# Reshaping an antibody interface on Protein RibT

The surface of Protein RibT that concerned us brought together the face of a helix, several strands, including the very start of the chain, and neighbouring loops. It offered an antibody Fv a mixture of hydrophobic side chains, charges and backbone groups.

The target sequence: MLIRYKKSFEKIAMGLLSFMPNEKDLKQLQQTIKDYETDTDRQLFLWKEDEDIVGAIGVEKKDSEVEIRHISVNPSHRHQGIGKQMMDALKHLFKTQVLVPNELTQSFFERCQGQQDQDISYNN

The starting Fv: VH: EVQLVESGGGLVQPGGSLRLSCAASGFTFSFFAMNWVRQAPGKGLEWVGQIYSKARGGTTHYAESVKGRFTISRDDSKNSLYLQMNSLKTEDTAVYYCARTGTALDDLEYWGQGTTVTVSS VL: DIVMTQTPLSLSVTPGQPASISCKSSQSVTEMYDFNFLNWVLQKPGQSPQRLIYEADERASGVPDRFSGSGSGTDFTLKISRVEAEDVGVYYCMQSYKGYTFGQGTKLEIK

Predicted structure:
Amino acid sequence: MLIRYKKSFEKIAMGLLSFMPNEKDLKQLQQTIKDYETDTDRQLFLWKEDEDIVGAIGVEKKDSEVEIRHISVNPSHRHQGIGKQMMDALKHLFKTQVLVPNELTQSFFERCQGQQDQDISYNN
Amino acid sequence: EVQLVESGGGLVQPGGSLRLSCAASGFTFSFFAMNWVRQAPGKGLEWVGQIYSKARGGTTHYAESVKGRFTISRDDSKNSLYLQMNSLKTEDTAVYYCARTGTALDDLEYWGQGTTVTVSS
Amino acid sequence: DIVMTQTPLSLSVTPGQPASISCKSSQSVTEMYDFNFLNWVLQKPGQSPQRLIYEADERASGVPDRFSGSGSGTDFTLKISRVEAEDVGVYYCMQSYKGYTFGQGTKLEIK
Repeated sequence: MLIRYKKSFEKIAMGLLSFMPNEKDLKQLQQTIKDYETDTDRQLFLWKEDEDIVGAIGVEKKDSEVEIRHISVNPSHRHQGIGKQMMDALKHLFKTQVLVPNELTQSFFERCQGQQDQDISYNN
Repeated sequence: EVQLVESGGGLVQPGGSLRLSCAASGFTFSFFAMNWVRQAPGKGLEWVGQIYSKARGGTTHYAESVKGRFTISRDDSKNSLYLQMNSLKTEDTAVYYCARTGTALDDLEYWGQGTTVTVSS
Repeated sequence: DIVMTQTPLSLSVTPGQPASISCKSSQSVTEMYDFNFLNWVLQKPGQSPQRLIYEADERASGVPDRFSGSGSGTDFTLKISRVEAEDVGVYYCMQSYKGYTFGQGTKLEIK
């Protein structure tokens, strides 16, 4: 199920975000997490399966759109529809908003809408 | 600046019809769900209904008190929201506000100034 | 419909004193144990309604920090730590979980 990021989850959230192409260095990951903690227009959500946190989806709320800036599934849990499940849960939270990808999340976003496997390469 | 300006209010007899308009500016109207909320004289706020954006299916939802009598529509090319009110009753007398659904769990973020509808014989 | 019940319906408060308003919903408006579809709206005399608090505890832009919201599930509270003259008006809680329903309103007056 989808949960809010909290400071207590920082290390596992950084681990999940590190699979994104633009999050390869520790200083950048730390800044990305800080942005989610301090910017009221940016929200990070995590995906919990039983007691394990296995996915992350991060958004920026803009006047007209909710942009998906980060989407990641732990490699050990891929091919289980978790990406689509996170996307569907996000749609329930933003029932009236338009969800849009950015350049880094476009391929993942398209696969989730096309009902294909969520195992999308992060190395563009 | 976000602005919502309602118009079309007036005096109408029971059983009559009236069409309200809401002109939107300062944002991309087509991306947002829009709402009508009313307030009878000396009373509280009552949600009337909502229309989703086209991207979210363009579906409409209504309070039970108006279902079958009121119709919400939108014209994205004119940045306009409409409320068609038919079979009006004296209890429909109210100030009618349009409101934009926000991004914070479907909050009502921006409100217009309202337009007054009086249903009286 | 989810019924929203506010208490009290009227408050008369000396400036500088605290105020507290309760809002109870007939069913939970909390999704996934942490997402609260609960809002507070203020209508000042002669004005249109305006957003005050969203997601139960988040202040809208321009709302002073003397306003705070709390709660989850079915029980929510709005607090004003020190009431000022410009705080007069009617306060509504509103759920955004299944459609929209408002509480009856709480009229705040000075003295």

Every structure and binding effect here was computed, and none was measured. Numbering ran sequentially along each chain. I have marked binder residues VH or VL, leaving RibT's unmarked.

## Mutant 1

Swapping in leucine in place of VH Phe31, glutamate in place of VH Arg100 and alanine in place of VL Glu55 gave a weaker predicted binder. Neither this mutant nor the starting Fv could be placed reliably on RibT, so contacts offered no explanation. The starting Fv remained the current lead.

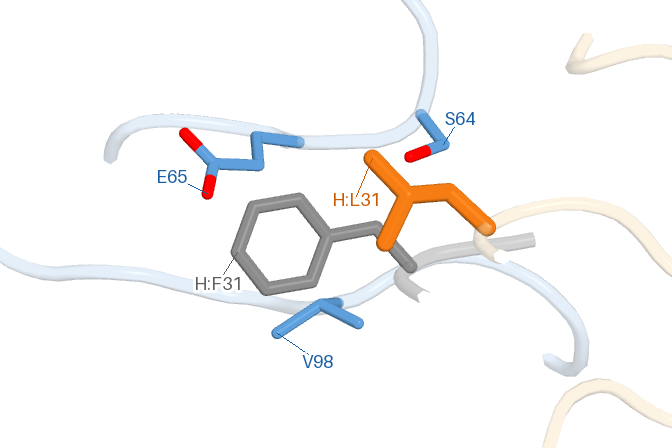
Leucine in place of VH Phe31, with the old side chain gray, the new one orange, and RibT's Ser64, Glu65 and Val98 blue. Each close-up shows one of several predicted models, with close polar atoms joined by dashes; a bond that most other predictions lack is treated as absent in the text.

## Mutant 2

One change was made in CDR-L1: tyrosine in place of VL Phe37. The predicted outcome for binding was a decline. The ring gained only a hydroxyl, but without a trustworthy pose I could not say why that mattered.

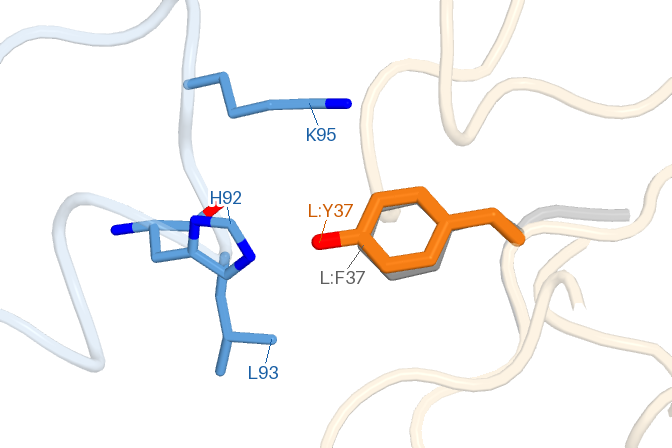
Tyrosine in place of VL Phe37, with RibT's His92, Leu93 and Lys95.

## Mutant 3

With leucine in place of VL Phe35, modelled binding was weaker than for the current lead. This CDR-L1 position stayed hydrophobic but lost its aromatic ring. The complex remained too uncertain to interpret.

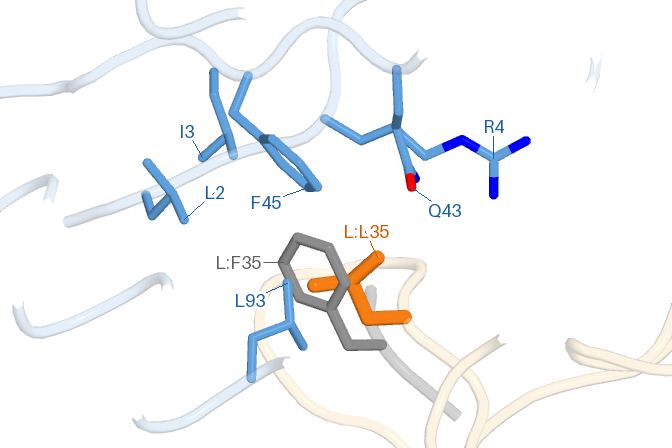
Leucine in place of VL Phe35, with RibT's Leu2, Arg4, Phe45 and Leu93.

## Mutant 4

Serine in place of VH Gln50 rendered the binder, by prediction, about as potent as the current lead, which stayed. The small CDR-H2 serine made no consistent contact with RibT, and the glutamine's role was unknown.

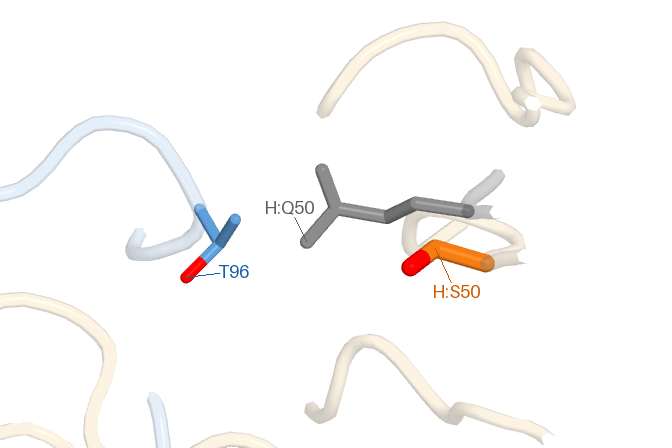
Serine in place of VH Gln50, with RibT's Thr96.

## Mutant 5

Here was the computed call for glycine in place of VH Asp106, tyrosine in place of VL Phe35 and leucine in place of VL Phe37: binding was down. CDR-H3 lost a charge while two CDR-L1 aromatics changed, and no dependable structure was available to apportion the blame.

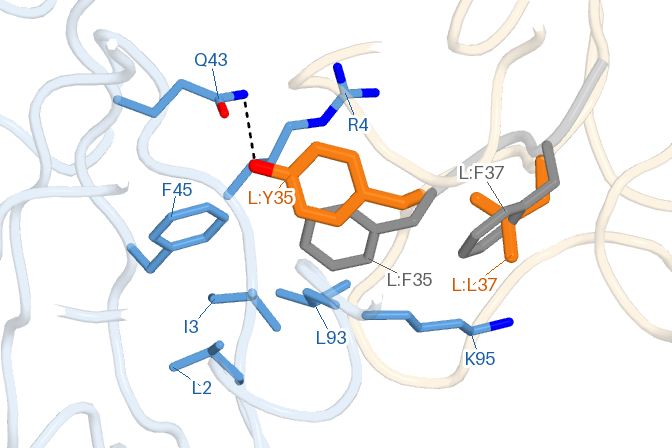
Tyrosine in place of VL Phe35 and leucine in place of VL Phe37, with RibT's Leu2, Phe45, Leu93 and Lys95.

## Mutant 6

Given glutamate in place of VL Phe35, valine in place of VL Phe37 and tryptophan in place of VL Glu55, the Fv ended up a weaker predicted binder. Two rings left CDR-L1 and one entered CDR-L2. With the pose still unresolved, the cause stayed open.

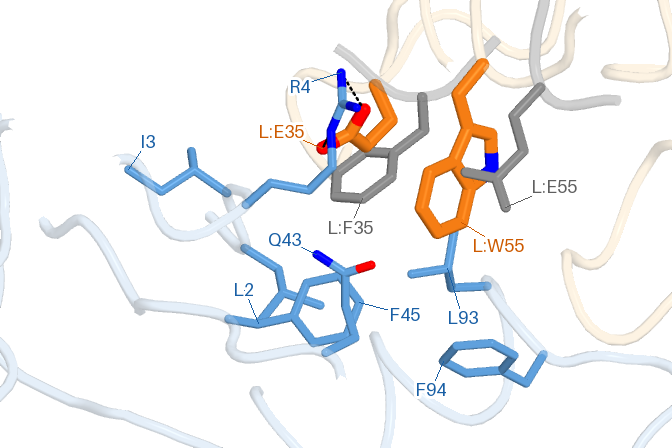
Glutamate in place of VL Phe35 and tryptophan in place of VL Glu55, with RibT's Arg4, Phe45 and Leu93.

## Mutant 7

The next change to the starting Fv was tyrosine in place of VL Glu31. The outcome for predicted binding was a large improvement. With glutamate there had been no settled pose; now the CDR-L1 tyrosine lay against Ala89, His92 and Leu93 on the helix. I inferred that this largely nonpolar patch suited a broad ring better than a carboxylate, which is costly to strip of water. This mutant became the current lead.

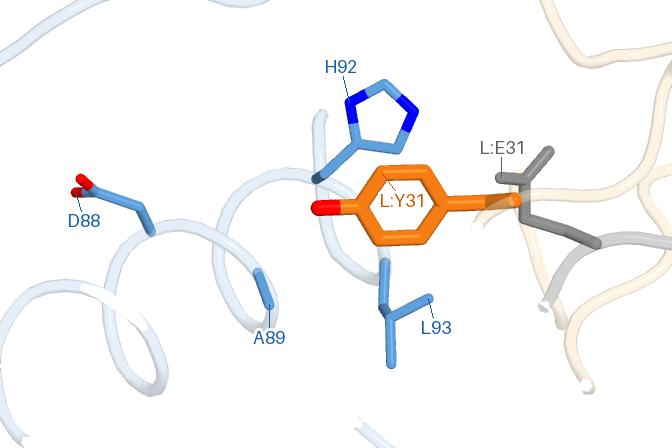
Tyrosine in place of VL Glu31, with RibT's Asp88, Ala89, His92 and Leu93.

## Mutant 8

With aspartate in place of VL Ser96, computed binding was far weaker than for the current lead. The CDR-L3 serine had hydrogen-bonded to Lys95 through its backbone, and the mutant lost any reliable pose. An acid near a lysine might sound attractive, but perhaps the larger, charged side chain disturbed the loop presenting that backbone.

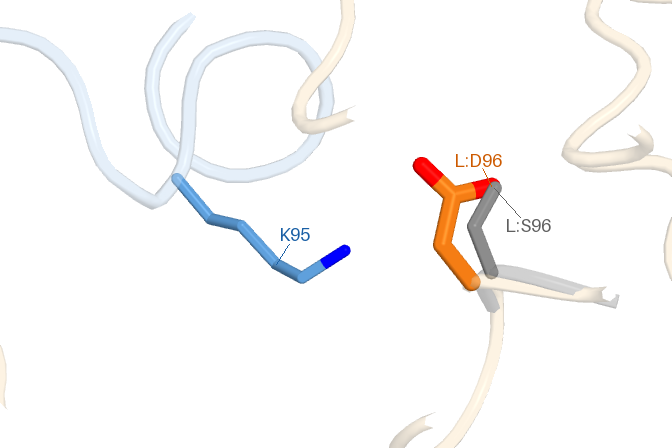
Aspartate in place of VL Ser96, with RibT's Lys95.

## Mutant 9

Glutamate in place of VH Thr103 was predicted to render the binder less potent. In CDR-H3, threonine had rested against Gln97. Glutamate kept that contact and added a backbone hydrogen bond to it, but also pressed against Asp63. Repulsion between the two acids plausibly outweighed the new bond.

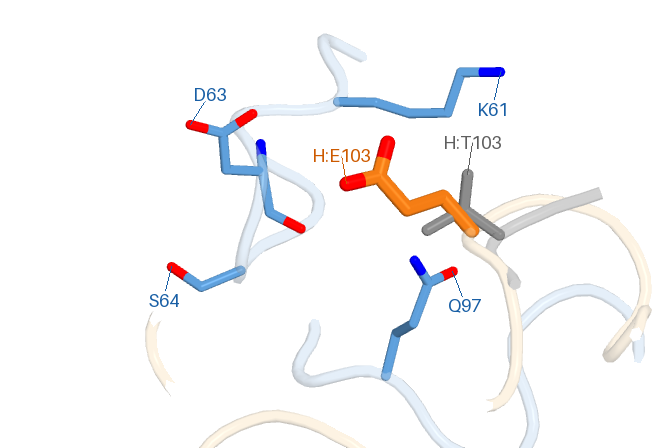
Glutamate in place of VH Thr103, with RibT's Lys61, Asp63, Ser64 and Gln97.

## Mutant 10

The call for glutamate in place of VL Tyr33 was that predicted binding went up. Both side chains, old and new, leaned on Met1 from CDR-L1, so the contacts did not explain the gain. The mutation joined VL Tyr31 in the current lead.

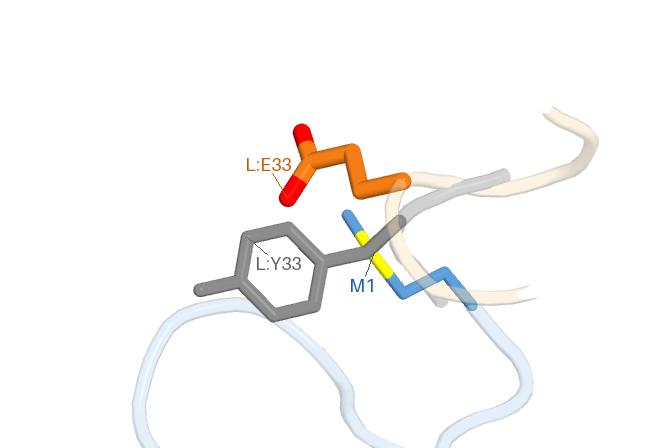
Glutamate in place of VL Tyr33, with RibT's Met1.

## Mutant 11

Swapping in lysine in place of VH Phe31, tryptophan in place of VH Phe32 and leucine in place of VH Arg56 produced a stronger predicted binder.

In CDR-H1, VH Lys31 exchanged packing against Ser64 for a backbone hydrogen bond to it. VH Trp32 kept the contact with Asp63, reached Ser64 and hydrogen-bonded to Asp63, as an indole can and a phenyl ring cannot. In CDR-H2, VH Leu56 gave up arginine's hydrogen bonds to the backbone of Lys95 and Gln97 but still covered Thr96, Gln97 and Val98. VH Thr103 also gained packing and a backbone hydrogen bond with Lys61. No single mutation could take the credit, and all three entered the current lead.

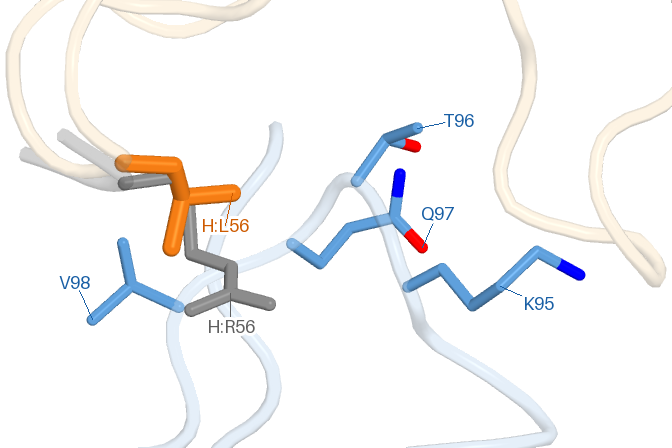
Leucine in place of VH Arg56, with RibT's Lys95, Thr96, Gln97 and Val98.

## Mutant 12

Three changes were made: glutamate in place of VH Thr103, leucine in place of VL Glu33 and asparagine in place of VL Tyr97. The outcome for modelled binding was essentially no change.

VH Glu103 still touched Lys61 and Gln97, but traded threonine's backbone bond to Lys61 for a hydrogen bond to the Ser64 backbone, this time without crowding Asp63. VL Leu33 stayed on Met1, and VL Asn97 hydrogen-bonded to His92, where tyrosine had packed. Elsewhere, VH Lys31 gained a salt bridge with Asp63 and VL Phe37 reached His92, while VH Gly102 lost its bond to Gln97. Gains and losses may have cancelled, and the current lead stood.

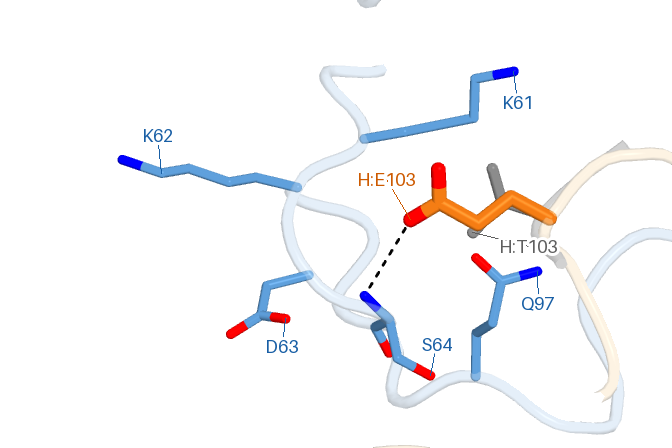
Glutamate in place of VH Thr103, with RibT's Lys61, Asp63, Ser64 and Gln97.

## Mutant 13

With lysine in place of VH Thr28, histidine in place of VH Leu56 and glutamine in place of VL Tyr31, binding was predicted to be weaker than for the current lead.

VH position 28 only grazed Asp63 either way. VH His56 hydrogen-bonded to the Gln97 backbone but let go of Val98. VL Gln31 touched and hydrogen-bonded to His92 but no longer covered Ala89 or Leu93. VL Met32 shifted from Trp47 to Leu93, and VH Trp32 lost its bond to Asp63. The new polar bonds probably failed to repay the lost nonpolar packing, though the mutations could not be judged separately.

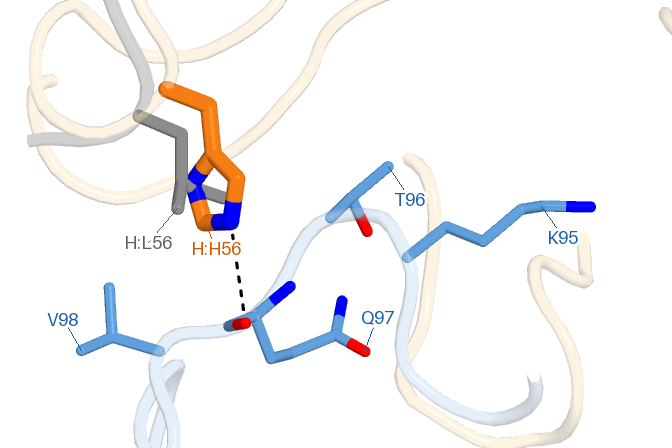
Histidine in place of VH Leu56, with RibT's Lys95, Thr96, Gln97 and Val98.

## Mutant 14

Tryptophan in place of VL Tyr97 left the binder's expected potency about equal to the current lead's. This CDR-L3 position exchanged packing against His92 for a backbone hydrogen bond to Lys95. VL Tyr31 gained a hydrogen bond to His92, VH Lys31 met Asp63, and VL Asp34 traded its bond to the Arg4 backbone for a salt bridge with that residue. The reshuffle apparently balanced out, and the mutation was not kept.

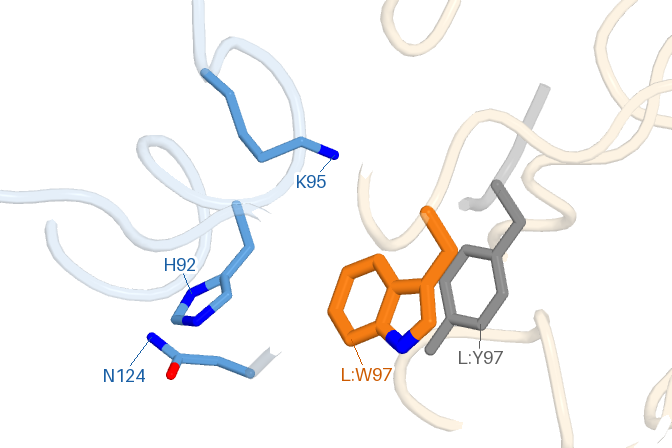
Tryptophan in place of VL Tyr97, with RibT's His92, Lys95 and Asn124.

## Mutant 15

For glycine in place of VL Asp34, the computed call was that binding stayed flat. The CDR-L1 aspartate had packed against Arg4 and hydrogen-bonded with it, whereas glycine hardly reached it. The bonds from VH Trp32 to Asp63 and VH Gly102 to Gln97 also went. VL Glu33 may have compensated by contacting Ile3 and forming a salt bridge with Lys48. The current lead was retained.

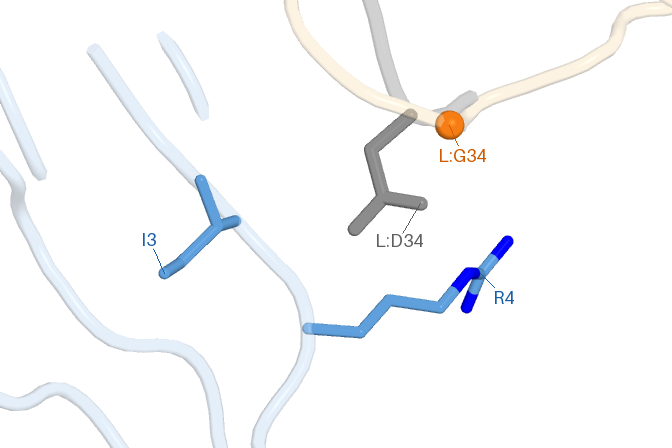
Glycine in place of VL Asp34, with RibT's Ile3 and Arg4.

## What RibT wanted from a binder

The best design was mutant 11, with a confidently modelled interface and far better predicted binding than the start. It carried VH Lys31, VH Trp32, VH Leu56, VL Tyr31 and VL Glu33.

Its sequence: VH: EVQLVESGGGLVQPGGSLRLSCAASGFTFSKWAMNWVRQAPGKGLEWVGQIYSKALGGTTHYAESVKGRFTISRDDSKNSLYLQMNSLKTEDTAVYYCARTGTALDDLEYWGQGTTVTVSS VL: DIVMTQTPLSLSVTPGQPASISCKSSQSVTYMEDFNFLNWVLQKPGQSPQRLIYEADERASGVPDRFSGSGSGTDFTLKISRVEAEDVGVYYCMQSYKGYTFGQGTKLEIK

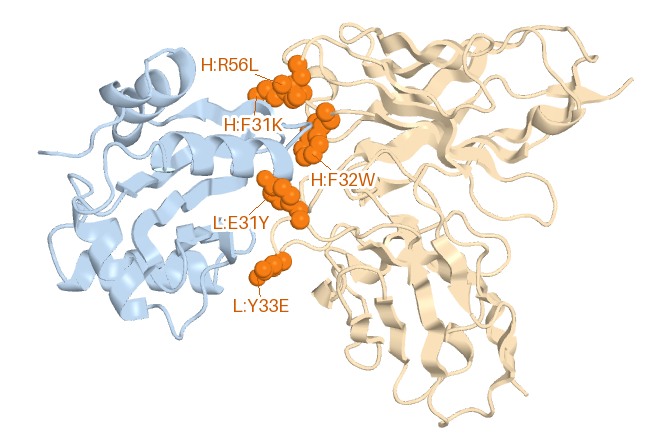
The final complex, with RibT pale blue, the binder pale orange and the side chains that differ from the start as orange spheres.

Above all, the predictions favored an aromatic ring at VL 31, against Ala89, His92 and Leu93. Hydrophobic neighbours extended that cover: VL Met32 and VL Phe35 lay over the strands, while VL Phe37 and VH Leu105 met Leu93. Glutamate was preferred to tyrosine at VL 33, although its charge was never shown to be essential.

On VH, the predictions favored lysine at 31, tryptophan at 32 and leucine at 56 as a set, facing Asp63, Ser64 and the stretch from Thr96 to Val98. Two acids found complementary partners, VH Asp106 with Lys95 and VL Glu55 with Arg4. VL positions 34 and 97 tolerated the changes tried.

The predictions argued against acids at VL 31 and VL 96, and at VH 103 when the charge crowded Asp63. Every mutant that replaced VL Phe35 or VL Phe37 also fared worse, albeit without a reliable pose, so keeping both rings looked the safer choice.